The target is an HTH deoR-type domain-containing protein from Leptotrichia.

Target sequence: MKNLNYDFIKNLNNRESTIKAEIKKRKILEVQIQKIMEFFETNDELTRSELEKLLNIKESRARDLLRYLVKNDMLQKIGATRNIRYIKTVGKNQSQKPSEK

Starting nanobody, numbered sequentially along the chain: QVQLVESGGGLVRTGGSLRLSCAASGSLPILNNMKWYRQAPGLQREWIATIVGEDLVVYASSVEGRFTGSRENEETVYLYLNNLEPEDTAVYYCEVRDDRTSRSYWGQGTQVTVSS

Co-folded model of the target and the binder:
Amino acid sequence: MKNLNYDFIKNLNNRESTIKAEIKKRKILEVQIQKIMEFFETNDELTRSELEKLLNIKESRARDLLRYLVKNDMLQKIGATRNIRYIKTVGKNQSQKPSEK
Amino acid sequence: QVQLVESGGGLVRTGGSLRLSCAASGSLPILNNMKWYRQAPGLQREWIATIVGEDLVVYASSVEGRFTGSRENEETVYLYLNNLEPEDTAVYYCEVRDDRTSRSYWGQGTQVTVSS
């Protein structure tokens, strides 16, 4: 106790607030990912427009979420420019040509 | 700062099962995403599963239905490997990523060998 000071206590409180915000953000993300995986039970491909409708979110939010899922290996981006779609990651040792770009 | 240790690998027959464990120590991110990867000889490392937060596990299509991930706590996750096939022979790794810094931490891996 005698080694604690005001700045130390204040920093602990700030860390707790940040932790609570991060936990809330993670729970929202978990629900969103769950819905996306449920979509893939009956669909092979997902577009950004379909994601917007699925989650009732705007374009920029959907774009960021798809980027996150690709970066974290949960989805793979396929197609090019006007035909961009997303699929569940299969595994790199099973990936096939052709490249649809 | 973060150390990961995989365990539970071994030699099993086709159709067999194993439970892999990943134990973390150090300064882990809150509700970290702990991931499983594997690397077979001569192949690139492939993603297998991500334990997202507390309740969600997302699988690569190639292992869905046969592999089951779970989280015991913030420091320990499991990967249950069922109906193993020779093609599942690989070194299995766990990874934790701090999304804030984009820093990844990896274990040294545990060998799984599936004989015919």

All structures and binding outcomes here are computed predictions, not measurements.

The binder's Asp55, in CDR2, makes a backbone hydrogen bond to target Glu30, bringing two negative charges close. Which direction does predicted binding move with Asp55→Arg?

Result: Upward. The bond survives, and binder Glu54 adds another backbone bond to Glu30. Relief of charge repulsion is the likely reason. This mutant becomes the current lead.

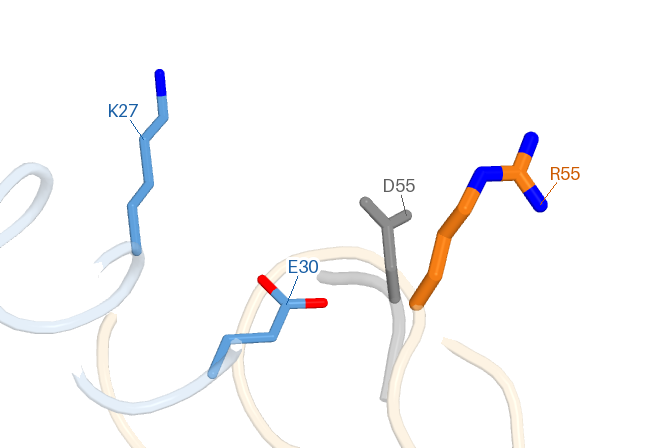
Asp55→Arg beside target Lys27 and Glu30, with the old side chain gray, the new one orange and target residues blue. Throughout, dashed lines are the polar contacts of just the one model drawn; only those that persist from model to model count as bonds in the text.

Arg55 holds target Glu30 only through the backbone. Up, down or flat: how does Arg55→Ser affect predicted binding?

Result: Flat, so arginine stays. Serine keeps the backbone bond and adds a hydrogen bond to Glu30. Losing the acid apparently matters more than gaining a positive charge.

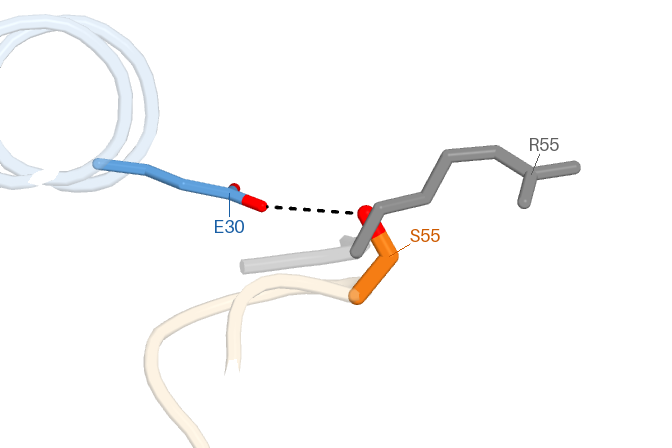
Arg55→Ser beside target Glu30.

The binder's Leu56 lies against target Glu30, Ile33 and Gln34. Is Leu56→Ser predicted to improve on the current lead?

Result: No, it is a large step backward. Serine hydrogen-bonds to Glu30 but loses Ile33 and Gln34, suggesting that this stretch of helix needs a larger, nonpolar partner.

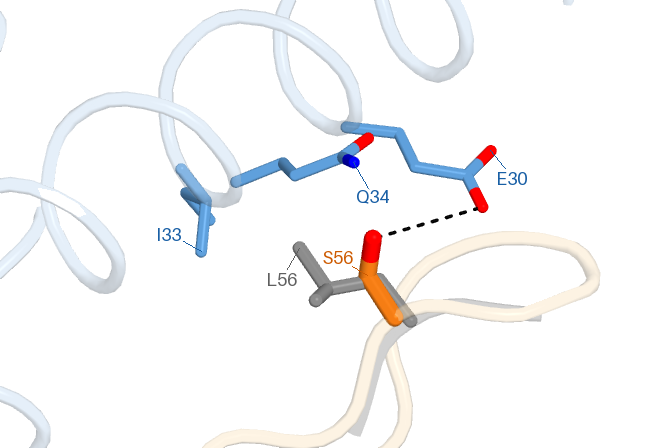
Leu56→Ser beside target Glu30, Ile33 and Gln34.

The binder's Val58 rests against target Met37 and Met74. After Val58→Trp, is the nanobody expected to bind more or less avidly?

Result: Less avidly. Tryptophan reaches further, to target Ile33, Ile36, Leu75 and Lys88, but binder Arg55 and Ser61 lose backbone bonds. Its bulk probably displaces its neighbours.

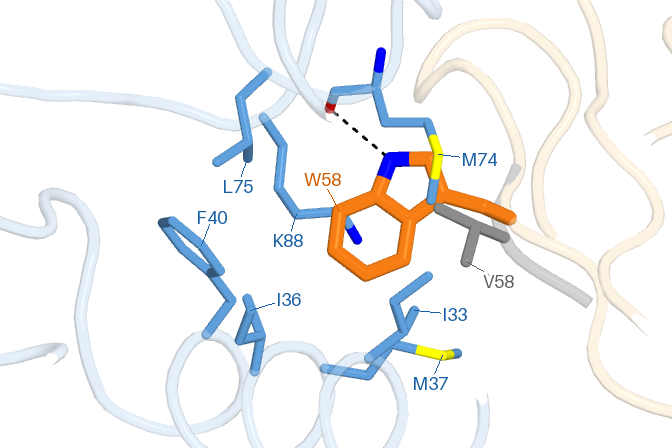
Val58→Trp among target Ile33, Ile36, Met37, Met74, Leu75 and Lys88.

The binder's Leu31 touches target Ile23 and Arg26, while its Lys35 grazes target Asn72 and Asp73. Where does predicted binding go with Leu31→Trp + Lys35→Glu?

Result: Sharply downward, with no reliable docking. Tryptophan may be too large, or glutamate may repel Asp73, but the two effects cannot be separated.

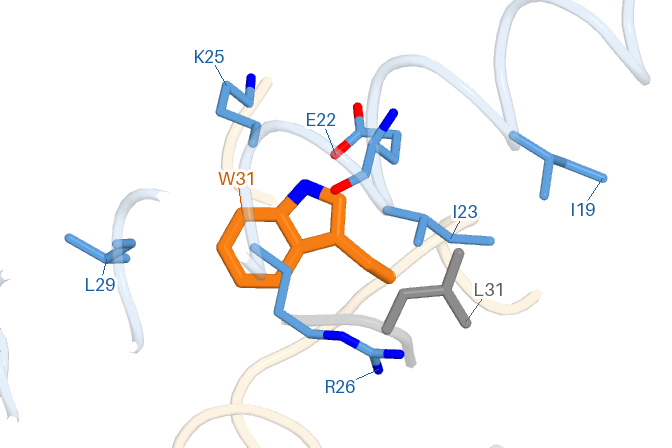
Leu31→Trp laid onto the earlier pose, near target Glu22, Ile23, Lys25 and Arg26.

Return to binder Val58, against target Met37 and Met74. Does Val58→Lys send predicted binding up or down, or leave it flat?

Result: Far down, and the binder cannot be placed with confidence. Burying a charge among methionines is probably costly.

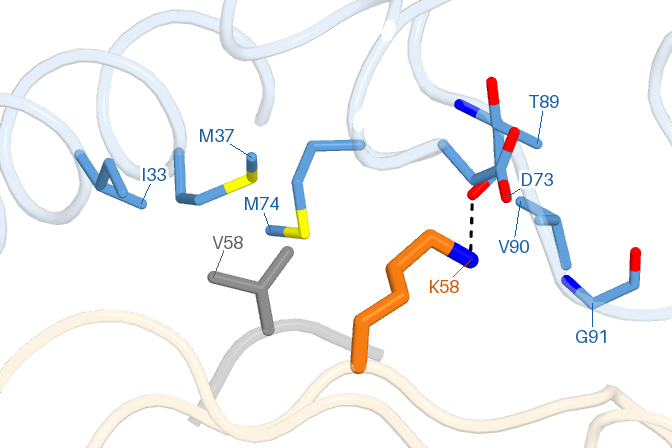
Val58→Lys near target Ile33, Met37, Asp73 and Met74.

In CDR1, Asn32 only brushes target Arg26. Should we expect Asn32→Asp to improve on the current lead?

Result: No, the prediction is a step backward. Despite its opposite charge, aspartate forms no salt bridge with Arg26, and binder Leu31 loses contact with that arginine, which may explain the decline.

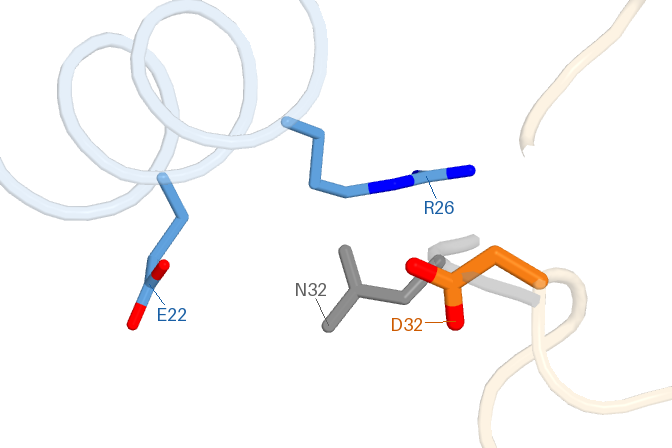
Asn32→Asp near target Glu22 and Arg26.

In CDR2, Thr50 lightly touches target Asn72 and Met74. After Thr50→Ile, is modelled binding more or less avid?

Result: Apparently neither, so threonine stays. Isoleucine fits more closely against both residues, but extra packing here seems to add little.

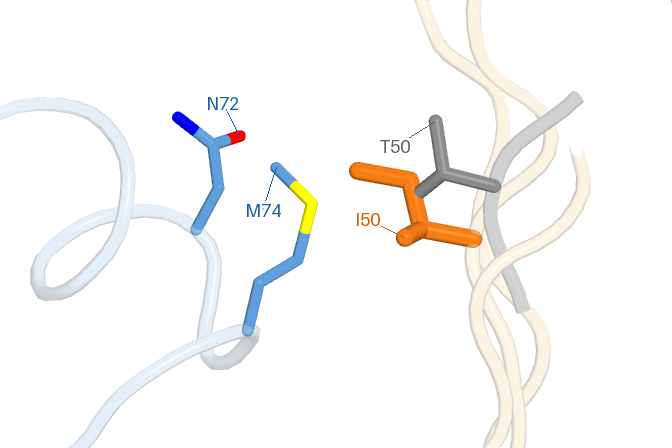
Thr50→Ile beside target Asn72 and Met74.

Arg103, in CDR3, has no lasting contact with the target. Which way does predicted binding move with Arg103→Glu?

Result: Nowhere, and the mutation is not kept. Glutamate also finds no partner, presumably why the charge reversal matters so little.

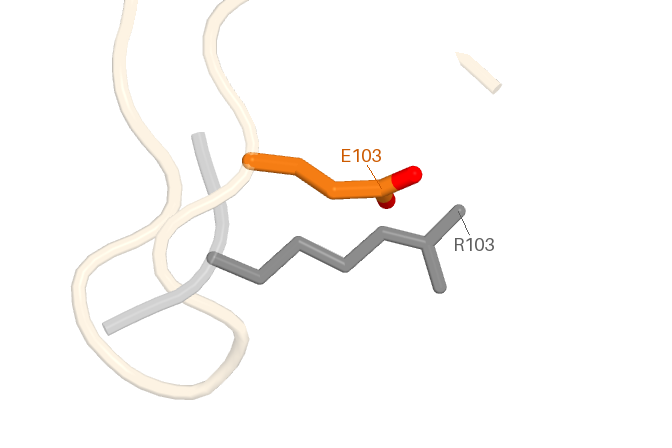
Arg103→Glu, with no target residue close enough to draw.

Consider binder Arg55 again, with its backbone bond to target Glu30. Up, down or flat: what is predicted for Arg55→Lys?

Result: Flat, and arginine remains. Lysine preserves both charge and bond, consistent with a position that needs no particular side-chain shape.

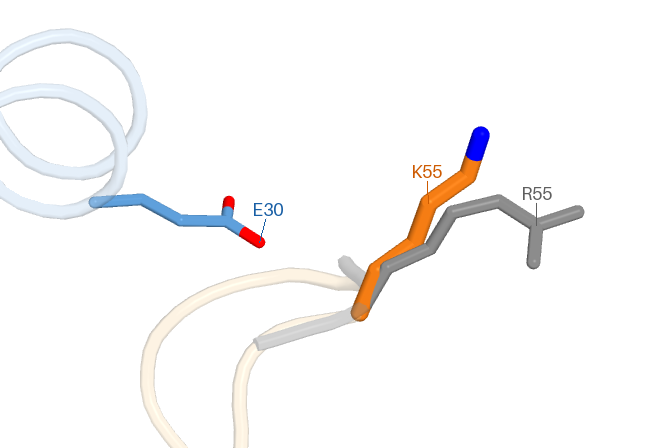
Arg55→Lys beside target Glu30.

Gly53, in CDR2, sits just within reach of target Arg26 and Glu30. Is Gly53→Gln a predicted improvement?

Result: No, a step backward. Glutamine contacts both and bonds to the Arg26 backbone, but binder Glu54 trades its bond to Glu30 for a close approach of like charges. The added side chain seems to disturb the loop.

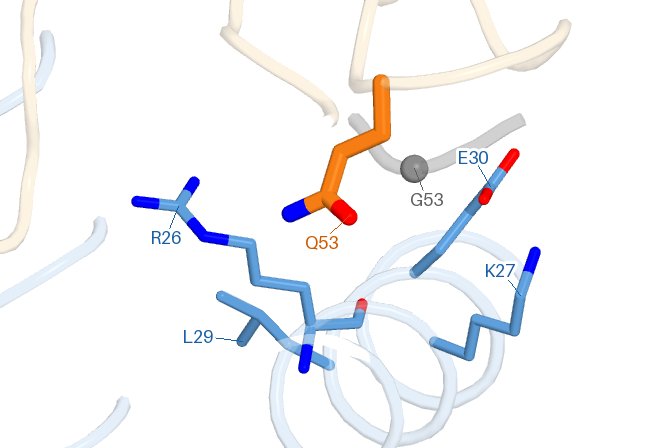
Gly53→Gln beside target Arg26, Lys27, Leu29 and Glu30.

Met34, in CDR1, makes no sustained target contact. After Met34→Tyr, should the nanobody bind more or less avidly?

Result: More avidly, the prediction suggests. Tyrosine also stays off the target, but binder Ile30 gains contact with target Arg26, and binder Leu31 with target Glu22 and Lys25. It may reposition CDR1 from within. This mutant becomes the current lead.

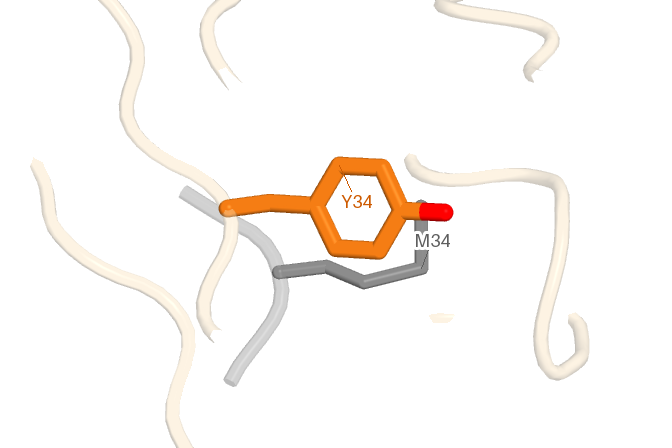
Met34→Tyr, with no target residue near enough to show.

With Tyr34 in place, binder Arg55 still makes its backbone bond to target Glu30. Which direction does predicted binding take with Arg55→Asp?

Result: Steeply downward. The bond persists, but an acid again sits beside Glu30, strengthening the case for repulsion.

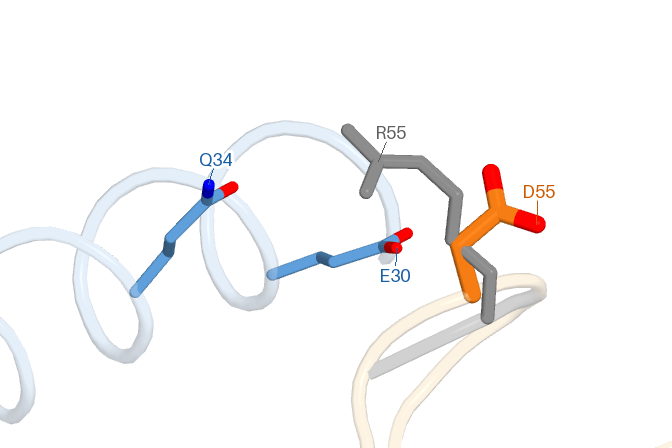
Arg55→Asp near target Glu30 and Gln34.

In CDR3, Asp99 rests against and hydrogen-bonds to target Tyr68, while Ser102 skims target Lys71. Is predicted binding up, down or flat with Asp99→Glu + Ser102→Asp?

Result: Up. Glu99 keeps the Tyr68 contacts, Asp102 forms a salt bridge with Lys71, and binder Arg97 also settles against that lysine. The bridge is a plausible cause, though neither mutation is tested alone. Both enter the current lead.

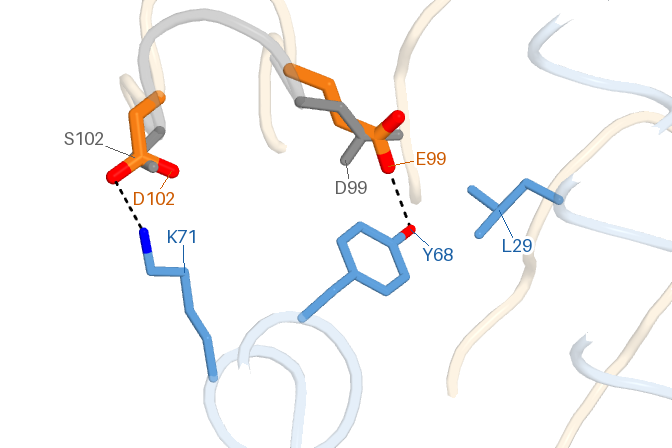
Asp99→Glu + Ser102→Asp near target Leu29, Tyr68 and Lys71.

The binder's Asn33 hydrogen-bonds to target Tyr68 and Asn72. Is Asn33→Val predicted to beat the current lead?

Result: No, it falls behind. Valine hardly meets either residue, and its side chain cannot hydrogen-bond, which probably makes it a poor match for this polar spot.

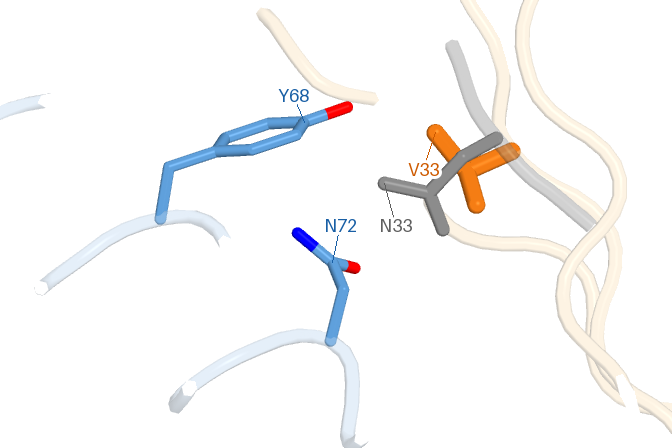
Asn33→Val beside target Tyr68 and Asn72.

The binder's Glu99 both leans on and hydrogen-bonds to target Tyr68. After Glu99→Ile, is computed binding more or less avid?

Result: Less avid. Isoleucine keeps the packing but loses the bond, and binder Arg97 slips off target Lys71. Nonpolar contact alone appears insufficient here.

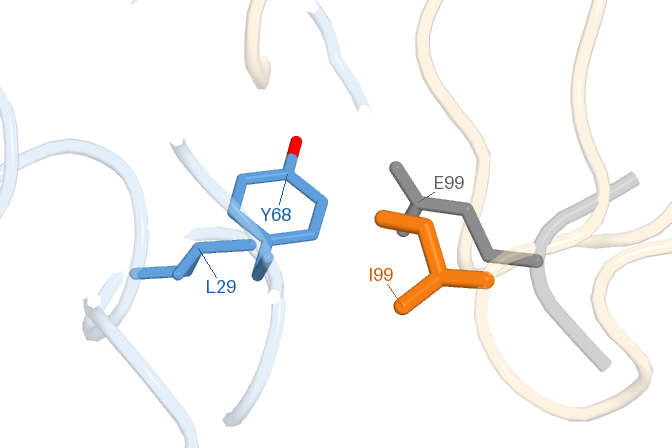
Glu99→Ile near target Leu29 and Tyr68.

The binder's Leu31 now nestles among target Glu22, Lys25 and Arg26. Which way does Leu31→Glu move predicted binding?

Result: Far downward. Glutamate forms a salt bridge with Lys25 but sits near the like charge of Glu22, and binder Ile30 loses target Ile23 and Arg26. Leucine probably suits these charged residues by covering their hydrocarbon stems.

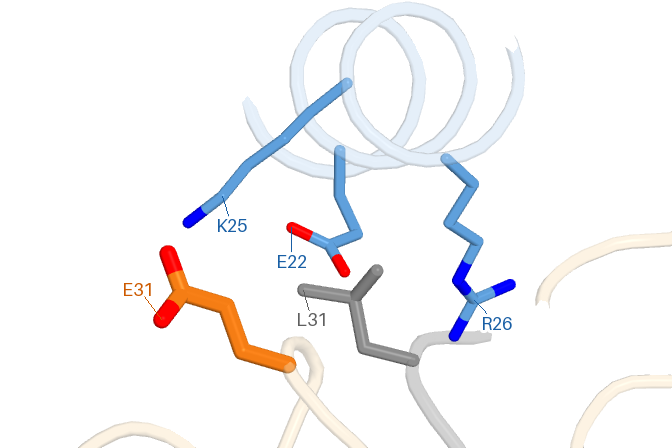
Leu31→Glu among target Glu22, Lys25 and Arg26.

Take binder Leu31, in that same site, together with binder Arg55, backbone-bonded to target Glu30. Up, down or flat: what is predicted for Leu31→Ile + Arg55→Phe?

Result: Down. Phenylalanine keeps the bond and lies against Glu30, while isoleucine makes a backbone bond to target Arg26 but gives up leucine's packing. That loss may be responsible, though either mutation could contribute.

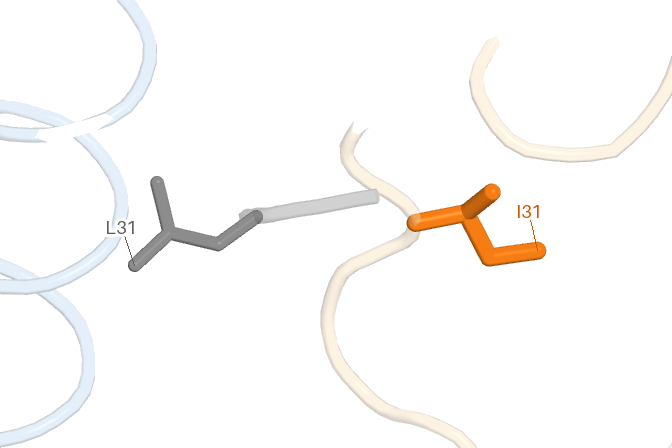
Leu31→Ile, with the old binder laid onto the new pose and no target residue close enough to draw.

The binder's Gly53 still only grazes target Arg26 and Glu30. Is Gly53→Trp expected to improve on the current lead?

Result: No, it is a large step backward. Tryptophan presses against both, the binder shifts, and its Ile30 and Leu31 lose contacts. As with glutamine, there seems to be too little room.

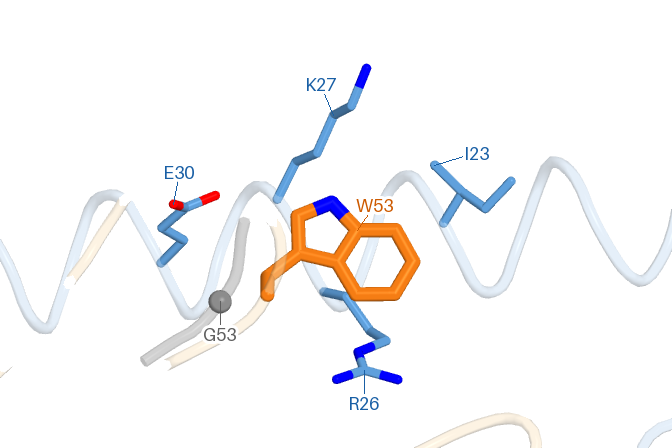
Gly53→Trp near target Ile23, Arg26, Lys27 and Glu30.

The best design overall carries Met34→Tyr + Asp55→Arg + Asp99→Glu + Ser102→Asp. Its interface is modelled with confidence, and its predicted binding is far better than that of the starting nanobody.

Final sequence: QVQLVESGGGLVRTGGSLRLSCAASGSLPILNNYKWYRQAPGLQREWIATIVGERLVVYASSVEGRFTGSRENEETVYLYLNNLEPEDTAVYYCEVRDERTDRSYWGQGTQVTVSS

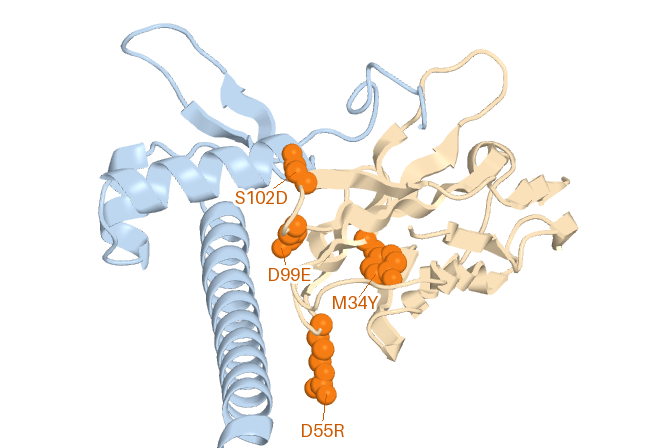
The final complex, with the target pale blue, the binder pale orange and the changed side chains as orange spheres.

So what does this target want from a binder? The predictions favor moderately sized nonpolar side chains at the main packing sites: Leu31 against target Glu22, Lys25 and Arg26, Leu56 against target Ile33 and Gln34, and Val58 against target Met37 and Met74. They favor hydrogen-bonding partners for target Tyr68 at binder positions 33 and 99, with Glu99 accompanied by Asp102 facing target Lys71. The binder's Tyr34 appears to help indirectly.

At binder position 55, arginine, lysine and serine serve about equally, and the thing to avoid is an acid beside target Glu30. The predictions also discourage bulk at binder positions 53 and 58, an acid at 31 or 32, serine at 56 and lysine at 58. Throughout, a mutation's new contacts must be weighed against what its neighbours lose.